Mutational analysis of a minibinder against a Methylacidiphilum methyltransferase

The target is the methylated-DNA--[protein]-cysteine S-methyltransferase of Methylacidiphilum, a member of a family of enzymes that repair alkylated guanine in DNA. The site centres on a strand near its N-terminus that is rich in charged residues, and extends over an adjoining hydrophobic patch to nearby loops and helices.

Target sequence: MDSLISERDEKMTPVFSESALGPVQVVLLDGLPLELKRIDPKTPRLSELIEDSRRRFPLLFEQLYRTLVEGEIYFQQLHLERLPSFYKRVLQRVKTIPKGTVKNYGEIATEIGSPHGSRAVGSALARNPLPLLIPCHRVVKKDGAIGSFSMGGSTLKAKLLEKEGIILAKNHKFWIKQQGT

Starting minibinder, 93 residues: MEKYGGKDSPVYKFLEKFLKDEESRKEILEFVRELEESGENEVDIFVEDDGEEYIVKIIPYKSPSGKRMVLIIAYSADYPEFVAGKILELKKE

Modelled complex:
């Protein structure tokens, strides 16, 4: 039977920002982004929290703006040490997918040395703690279907891809149009 | 001053009380077991204390030395600036 011992404090620092998905909180551990979550836009004093974050962390806030709002690849170090090794490999590769482009799950699996691991790639992306900072929304199915998105479902994923310049089919199934057709 | 999860904040005080409570510690161990069996990385639970609502995130992991650890993060449901965290080690009795 297990027991819990050796309790220690960990310094958590919330930073608030705008994003392509509306306002977000990024929690830092040891100064590195640990997790990102959406914040209700009606949250009291939200403007003050965002402005306070900008004043306290001006360089980080600019980096967050470049990444979370504009879709730039900017962060080199994220706090991913708690994740399984395979998940870290997937997330590190996905982090580098440029705005306006997509990769499919099989391409990611091949690029990280596990060419039959497309389904496991999907599992790793479902557990992405840092959406937008790690742009898992840029990973789609081989047939052009956009797939799932843990942070608001396929509807929000489609919205992000369109905002980044990806052309989607106009039906309700969220398909990426191939070759400008 | 009191906008964050420092030692005087409600969220830090809640987290200390929560982790001292025997029933809460048993629940954490049950959730850790469930996460290990399912392969999921984390779970959120909702806890009401003294009229306030908190979200407690439970994240089991292994340290670089291979020790079984749990990261516990408490968030205030109504005041998102309040976040506190603690790490515990899991040991077999």

In the starting design, the binder's fourth strand pairs with the target's N-terminal segment through backbone hydrogen bonds between target S3 and E10. Binder I73 and V83 lie against target M12, while the binder loop containing E40 and N41 reaches target R127. All structures and binding effects described here are computational predictions and should not be taken as experimental results. Every mutation is made in the binder.

1. The E42D substitution is predicted to enhance affinity for the target relative to the starting design. Neither glutamate nor the shorter aspartate makes a persistent contact from this loop position, so the gain has no direct explanation at this stage. Elsewhere, binder N41 meets target L83, binder K57 forms a salt bridge with target E35, and binder Y61 hydrogen-bonds to target R82 as binder I59 leaves it. The effect may therefore be indirect. D42 is carried forward.

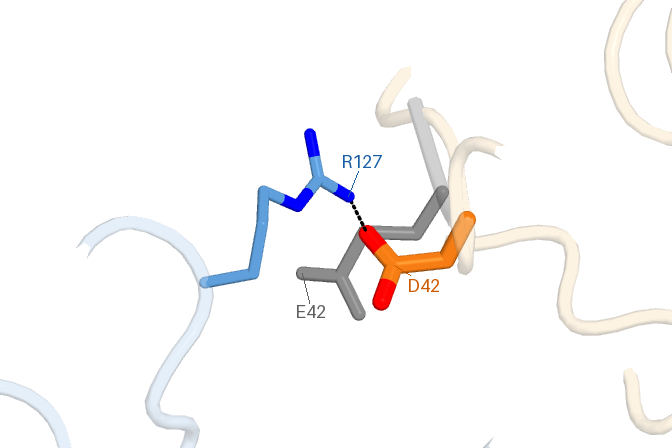
The E42D mutation near target R127, with the old side chain in gray, the new one in orange and the target in blue. Only one of the repeated predictions is pictured each time, with dashes for its possible hydrogen bonds; the text goes by what most predictions agree on, which may be fewer bonds.

2. After K86I, the binder is expected to hold the target more loosely than the best design so far does. On the fourth strand, lysine lies along target E7 and R8 and forms salt bridges with target E7 and D9. Isoleucine only grazes target R8, D9 and E10. Binder K7 takes up a salt bridge with target D9, but this apparently cannot replace a positive charge placed between both acids. K86 is retained.

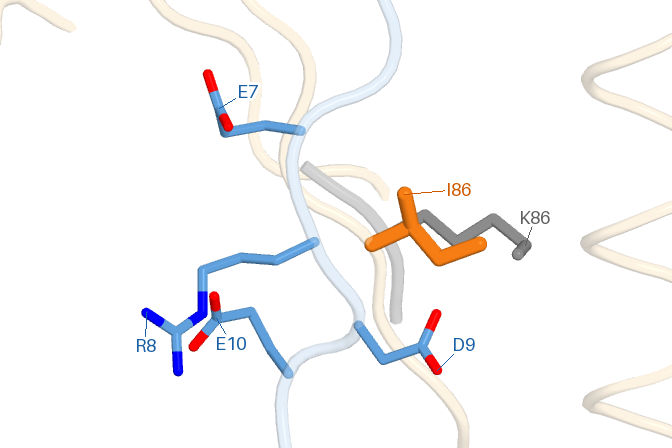
The K86I mutation with target E7, R8, D9 and E10.

3. Against the target, the I73Y form is predicted to perform worse than the best design so far. Isoleucine on the third strand rests against target M12. Tyrosine keeps that contact, reaches target V27 and L34, and hydrogen-bonds to target E35. However, binder Y75 loses its own hydrogen bond to that glutamate, binder L71 leaves target M12, and binder E16 approaches the like-charged target E7. The larger ring seems to disturb more than its new contacts repay, and I73 stays.

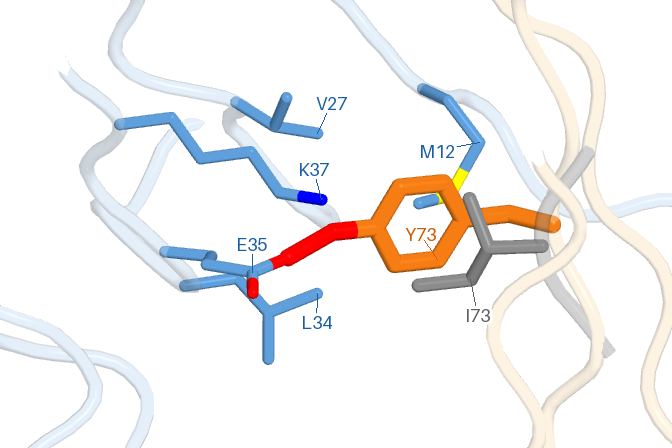
The I73Y mutation with target M12, V27, L34, E35 and K37.

4. The I87Y substitution greatly reduces predicted affinity. Isoleucine on the fourth strand makes a backbone hydrogen bond with target R8 and lies against target E10. Tyrosine preserves both and extends to target R82, with which it forms a hydrogen bond. Meanwhile, binder Y61 loses its hydrogen bond to that arginine, and binder N41 and L71 part from target L83 and M12, respectively. A plausible inference is that the ring is too bulky to fit without unsettling the surrounding interface. The mutation is dropped.

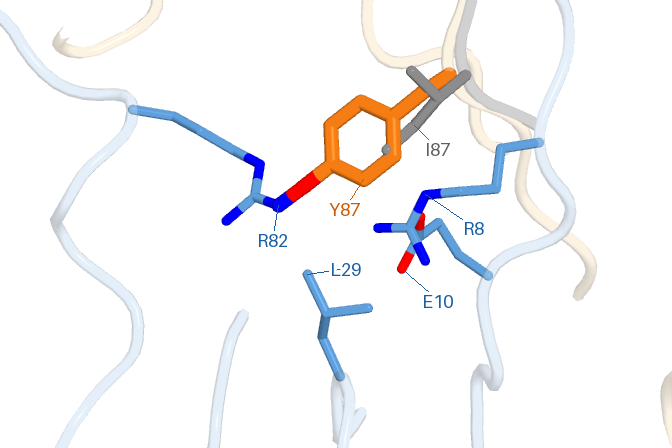
The I87Y mutation with target R8, E10, L29 and R82.

5. After N41P, the modelled binder holds the target more tightly than the best design so far does. Asparagine in this loop touches target L83 and Y87, whereas proline sits against target P84, Y87 and R127. The adjacent binder E40 gains a hydrogen bond to target Y87, although binder Y61 loses one to target R82. Proline restricts the backbone and offers a compact nonpolar surface, either of which could help seat the loop. P41 is carried forward with D42.

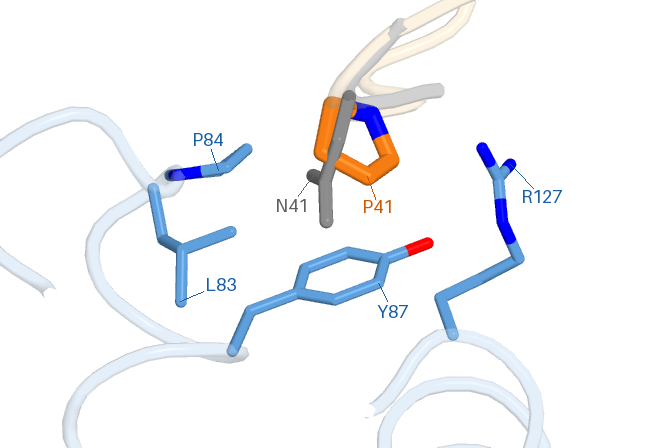
The N41P mutation with target L83, P84, Y87 and R127.

6. The K86I form, now built on the design containing P41, is computed to perform worse than the best design so far. Isoleucine this time rests against target E7, but the lysine's salt bridges to target E7 and D9 are again lost, and binder K7 again pairs with target D9. The same result in two backgrounds strengthens the inference that this position benefits from positive charge. Lysine is kept.

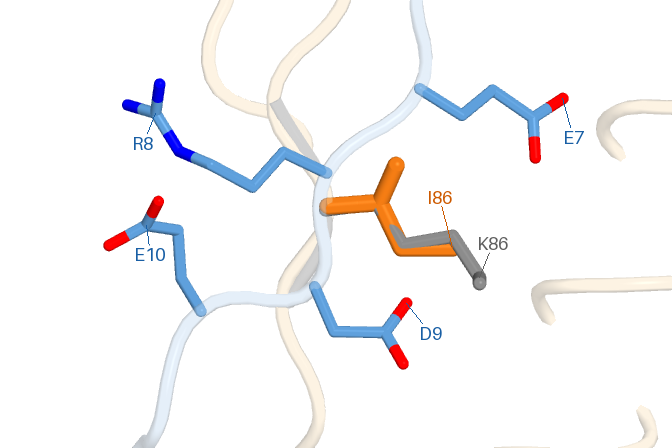
The K86I mutation in the P41 background, with target E7, R8, D9 and E10.

7. The I87T substitution enhances computed affinity for the target. Like isoleucine, threonine pairs with the backbone of target R8 and lies against target R8 and E10, but it also hydrogen-bonds to the glutamate. A small, β-branched residue with a hydroxyl group probably suits both the strand and its charged surroundings. The gain comes despite the loss of some contacts with target M1 and L4. T87 joins P41 and D42 in the design.

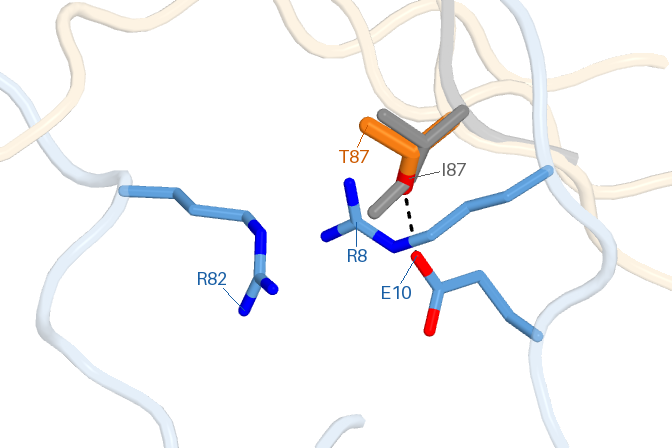
The I87T mutation with target R8, E10 and R82.

8. After P41E, the binder is predicted to hold the target far more loosely than the best design so far does. Glutamate still touches target Y87 and R127 and hydrogen-bonds to the tyrosine, but gives up target P84. Binder D42, which by now has a backbone hydrogen bond and a salt bridge to target R127, loses both, and binder I59 leaves target R82. This suggests that the loop shape set by proline matters more than another acid near the arginine. P41 remains.

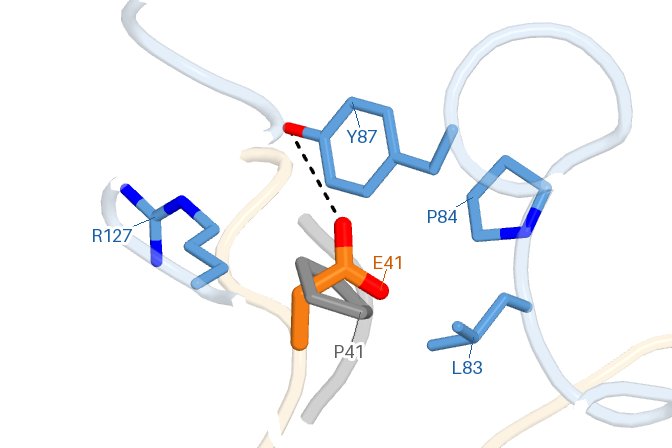
The P41E mutation with target L83, P84, Y87 and R127.

9. Against the target, the G39K form is expected to perform on a par with the best design so far. Glycine at this loop position only brushes target P84 and Y87, and lysine does no more. The added side chain presumably remains in solvent, where its length and charge have little effect. The mutation is not adopted.

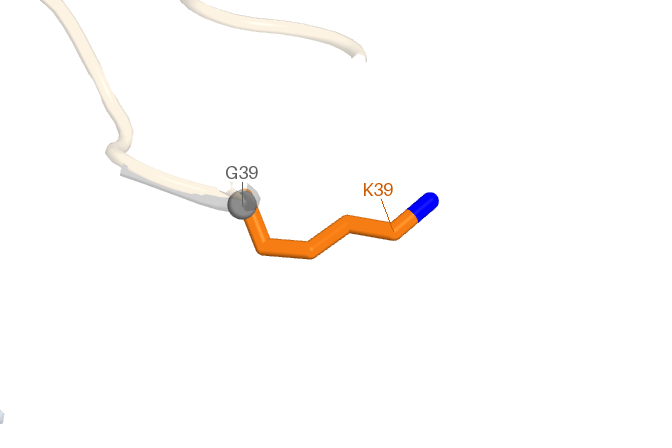
The G39K mutation, with no target residue near enough to be drawn.

10. The E89M substitution is neutral with respect to predicted affinity. Both residues lie against target I5 and pair with its backbone from the fourth strand. With methionine, a backbone hydrogen bond to target S6 is lost, while binder R25, I28 and L29 gain contacts with target L4. These changes may offset one another, and the pairing with target I5 appears not to require an acidic side chain. E89 is retained.

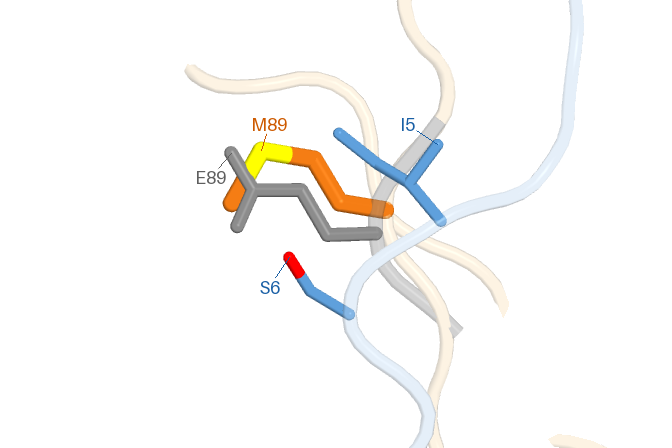
The E89M mutation with target I5 and S6.

11. After Y4K, the modelled binder holds the target about as tightly as the best design so far does. Tyrosine in the binder's N-terminal loop lies against target P14 and R56 and hydrogen-bonds to target D52 and R56. Lysine makes no lasting contact. The contacts do not explain why this loss is tolerated, although the loop may simply contribute little. Y4 stays.

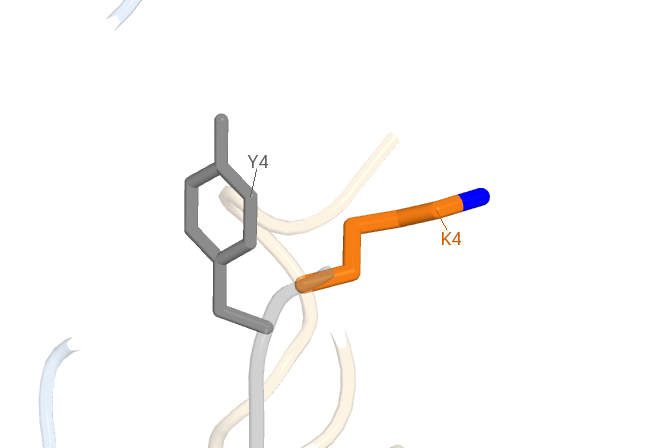
The Y4K mutation, with the old binder superimposed on the new pose and no target residue near enough to be drawn.

12. The Y4W form is predicted to perform on a par with the best design so far. Tryptophan loses the tyrosine's hydrogen bonds but covers a broader surface, comprising target P14, F16, D52 and R56. Since tyrosine, lysine and tryptophan fare alike with very different contacts, this loop position seems to have little influence on the outcome. Tyrosine is again kept.

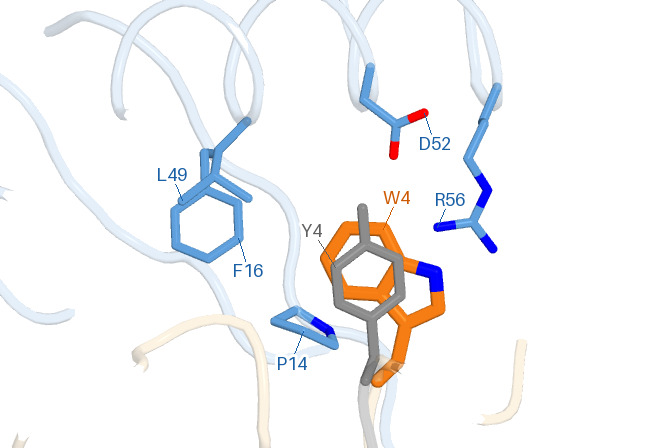
The Y4W mutation with target P14, F16, L49, D52 and R56.

13. The D42E substitution, which restores the starting residue, reduces predicted affinity. Aspartate engages target R127 through a backbone hydrogen bond and a salt bridge, whereas glutamate finds no stable partner. Binder E81 also loses its salt bridge with target R45. As the charge is unchanged, the shorter side chain probably fits the geometry of the loop better, in agreement with trial 1. D42 is retained.

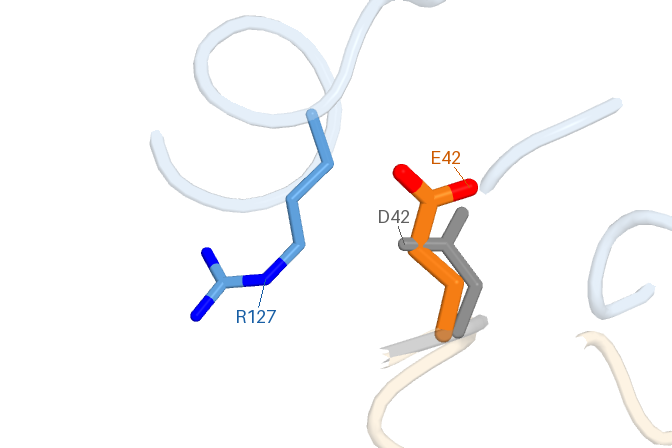
The D42E mutation with target R127.

14. After G85Q, the binder is expected to hold the target far more loosely than the best design so far does. Glycine on the fourth strand pairs with the backbone of target E10. With glutamine, the binder cannot be placed reliably on the target, so no new contacts can be described. One possibility is that the close approach of the strands, near target M12, leaves no room for so long a side chain. G85 stays.

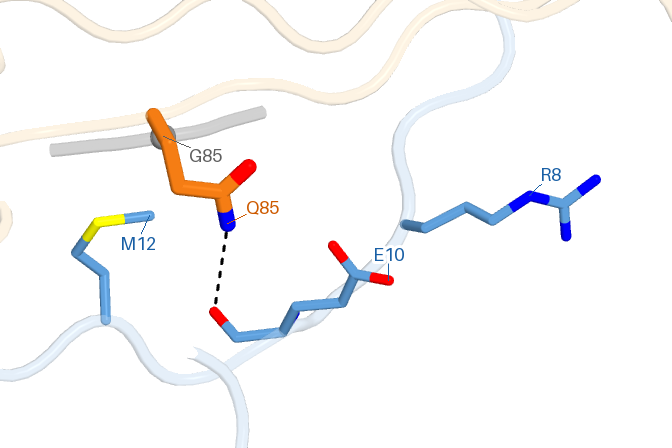
The G85Q mutation with target R8, E10 and M12.

15. Against the target, the I73V form is computed to perform on a par with the best design so far. Valine preserves the contact between the third strand and target M12, while binder L71 shifts from target M12 to L34. Taken with trial 3, this suggests that the position accepts a slightly smaller aliphatic residue more readily than a large aromatic one. The mutation is not carried forward.

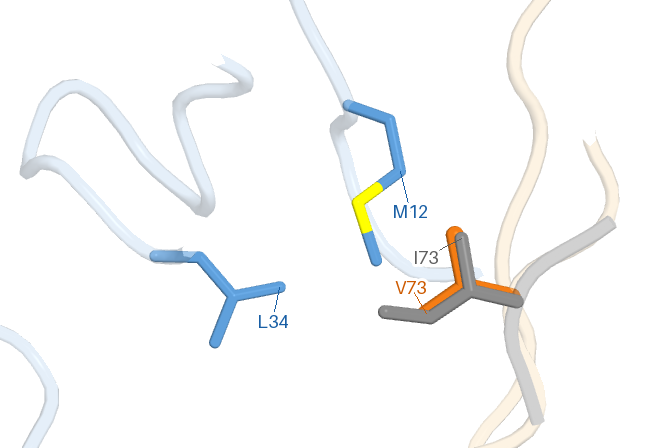
The I73V mutation with target M12 and L34.

The best design overall is that of trial 7, which combines N41P, E42D and I87T. It is predicted to bind far better than the starting design, and its interface is modelled with confidence.

Final sequence: MEKYGGKDSPVYKFLEKFLKDEESRKEILEFVRELEESGEPDVDIFVEDDGEEYIVKIIPYKSPSGKRMVLIIAYSADYPEFVAGKTLELKKE

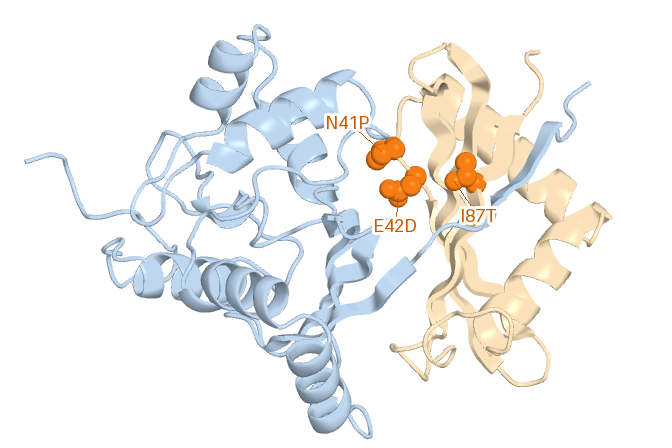
The final complex, with the target in pale blue, the binder in pale orange and the side chains introduced by N41P, E42D and I87T as orange spheres.

For this target, the predictions favor a binder whose fourth strand pairs closely with the N-terminal segment and complements its charged side chains. The preferred binder residues are glycine at 85, lysine at 86 to bridge target E7 and D9, and the small, polar threonine at 87 to hydrogen-bond with target E10. A second anchor lies at target P84, Y87 and R127, where the favored binder loop has a rigid proline at 41 and a short acid at 42. Over target M12, a compact aliphatic residue, isoleucine or valine, suits binder position 73.

Binder positions 4, 39 and 89 tolerate the mutations tried without benefiting from them. The predictions weigh most heavily against glutamine at 85, tyrosine at 87 and glutamate at 41, and also disfavor isoleucine at 86, tyrosine at 73 and glutamate at 42. On the whole, they favor side chains that fit the existing strand pairing and loop shape over larger ones that add contacts at the expense of others.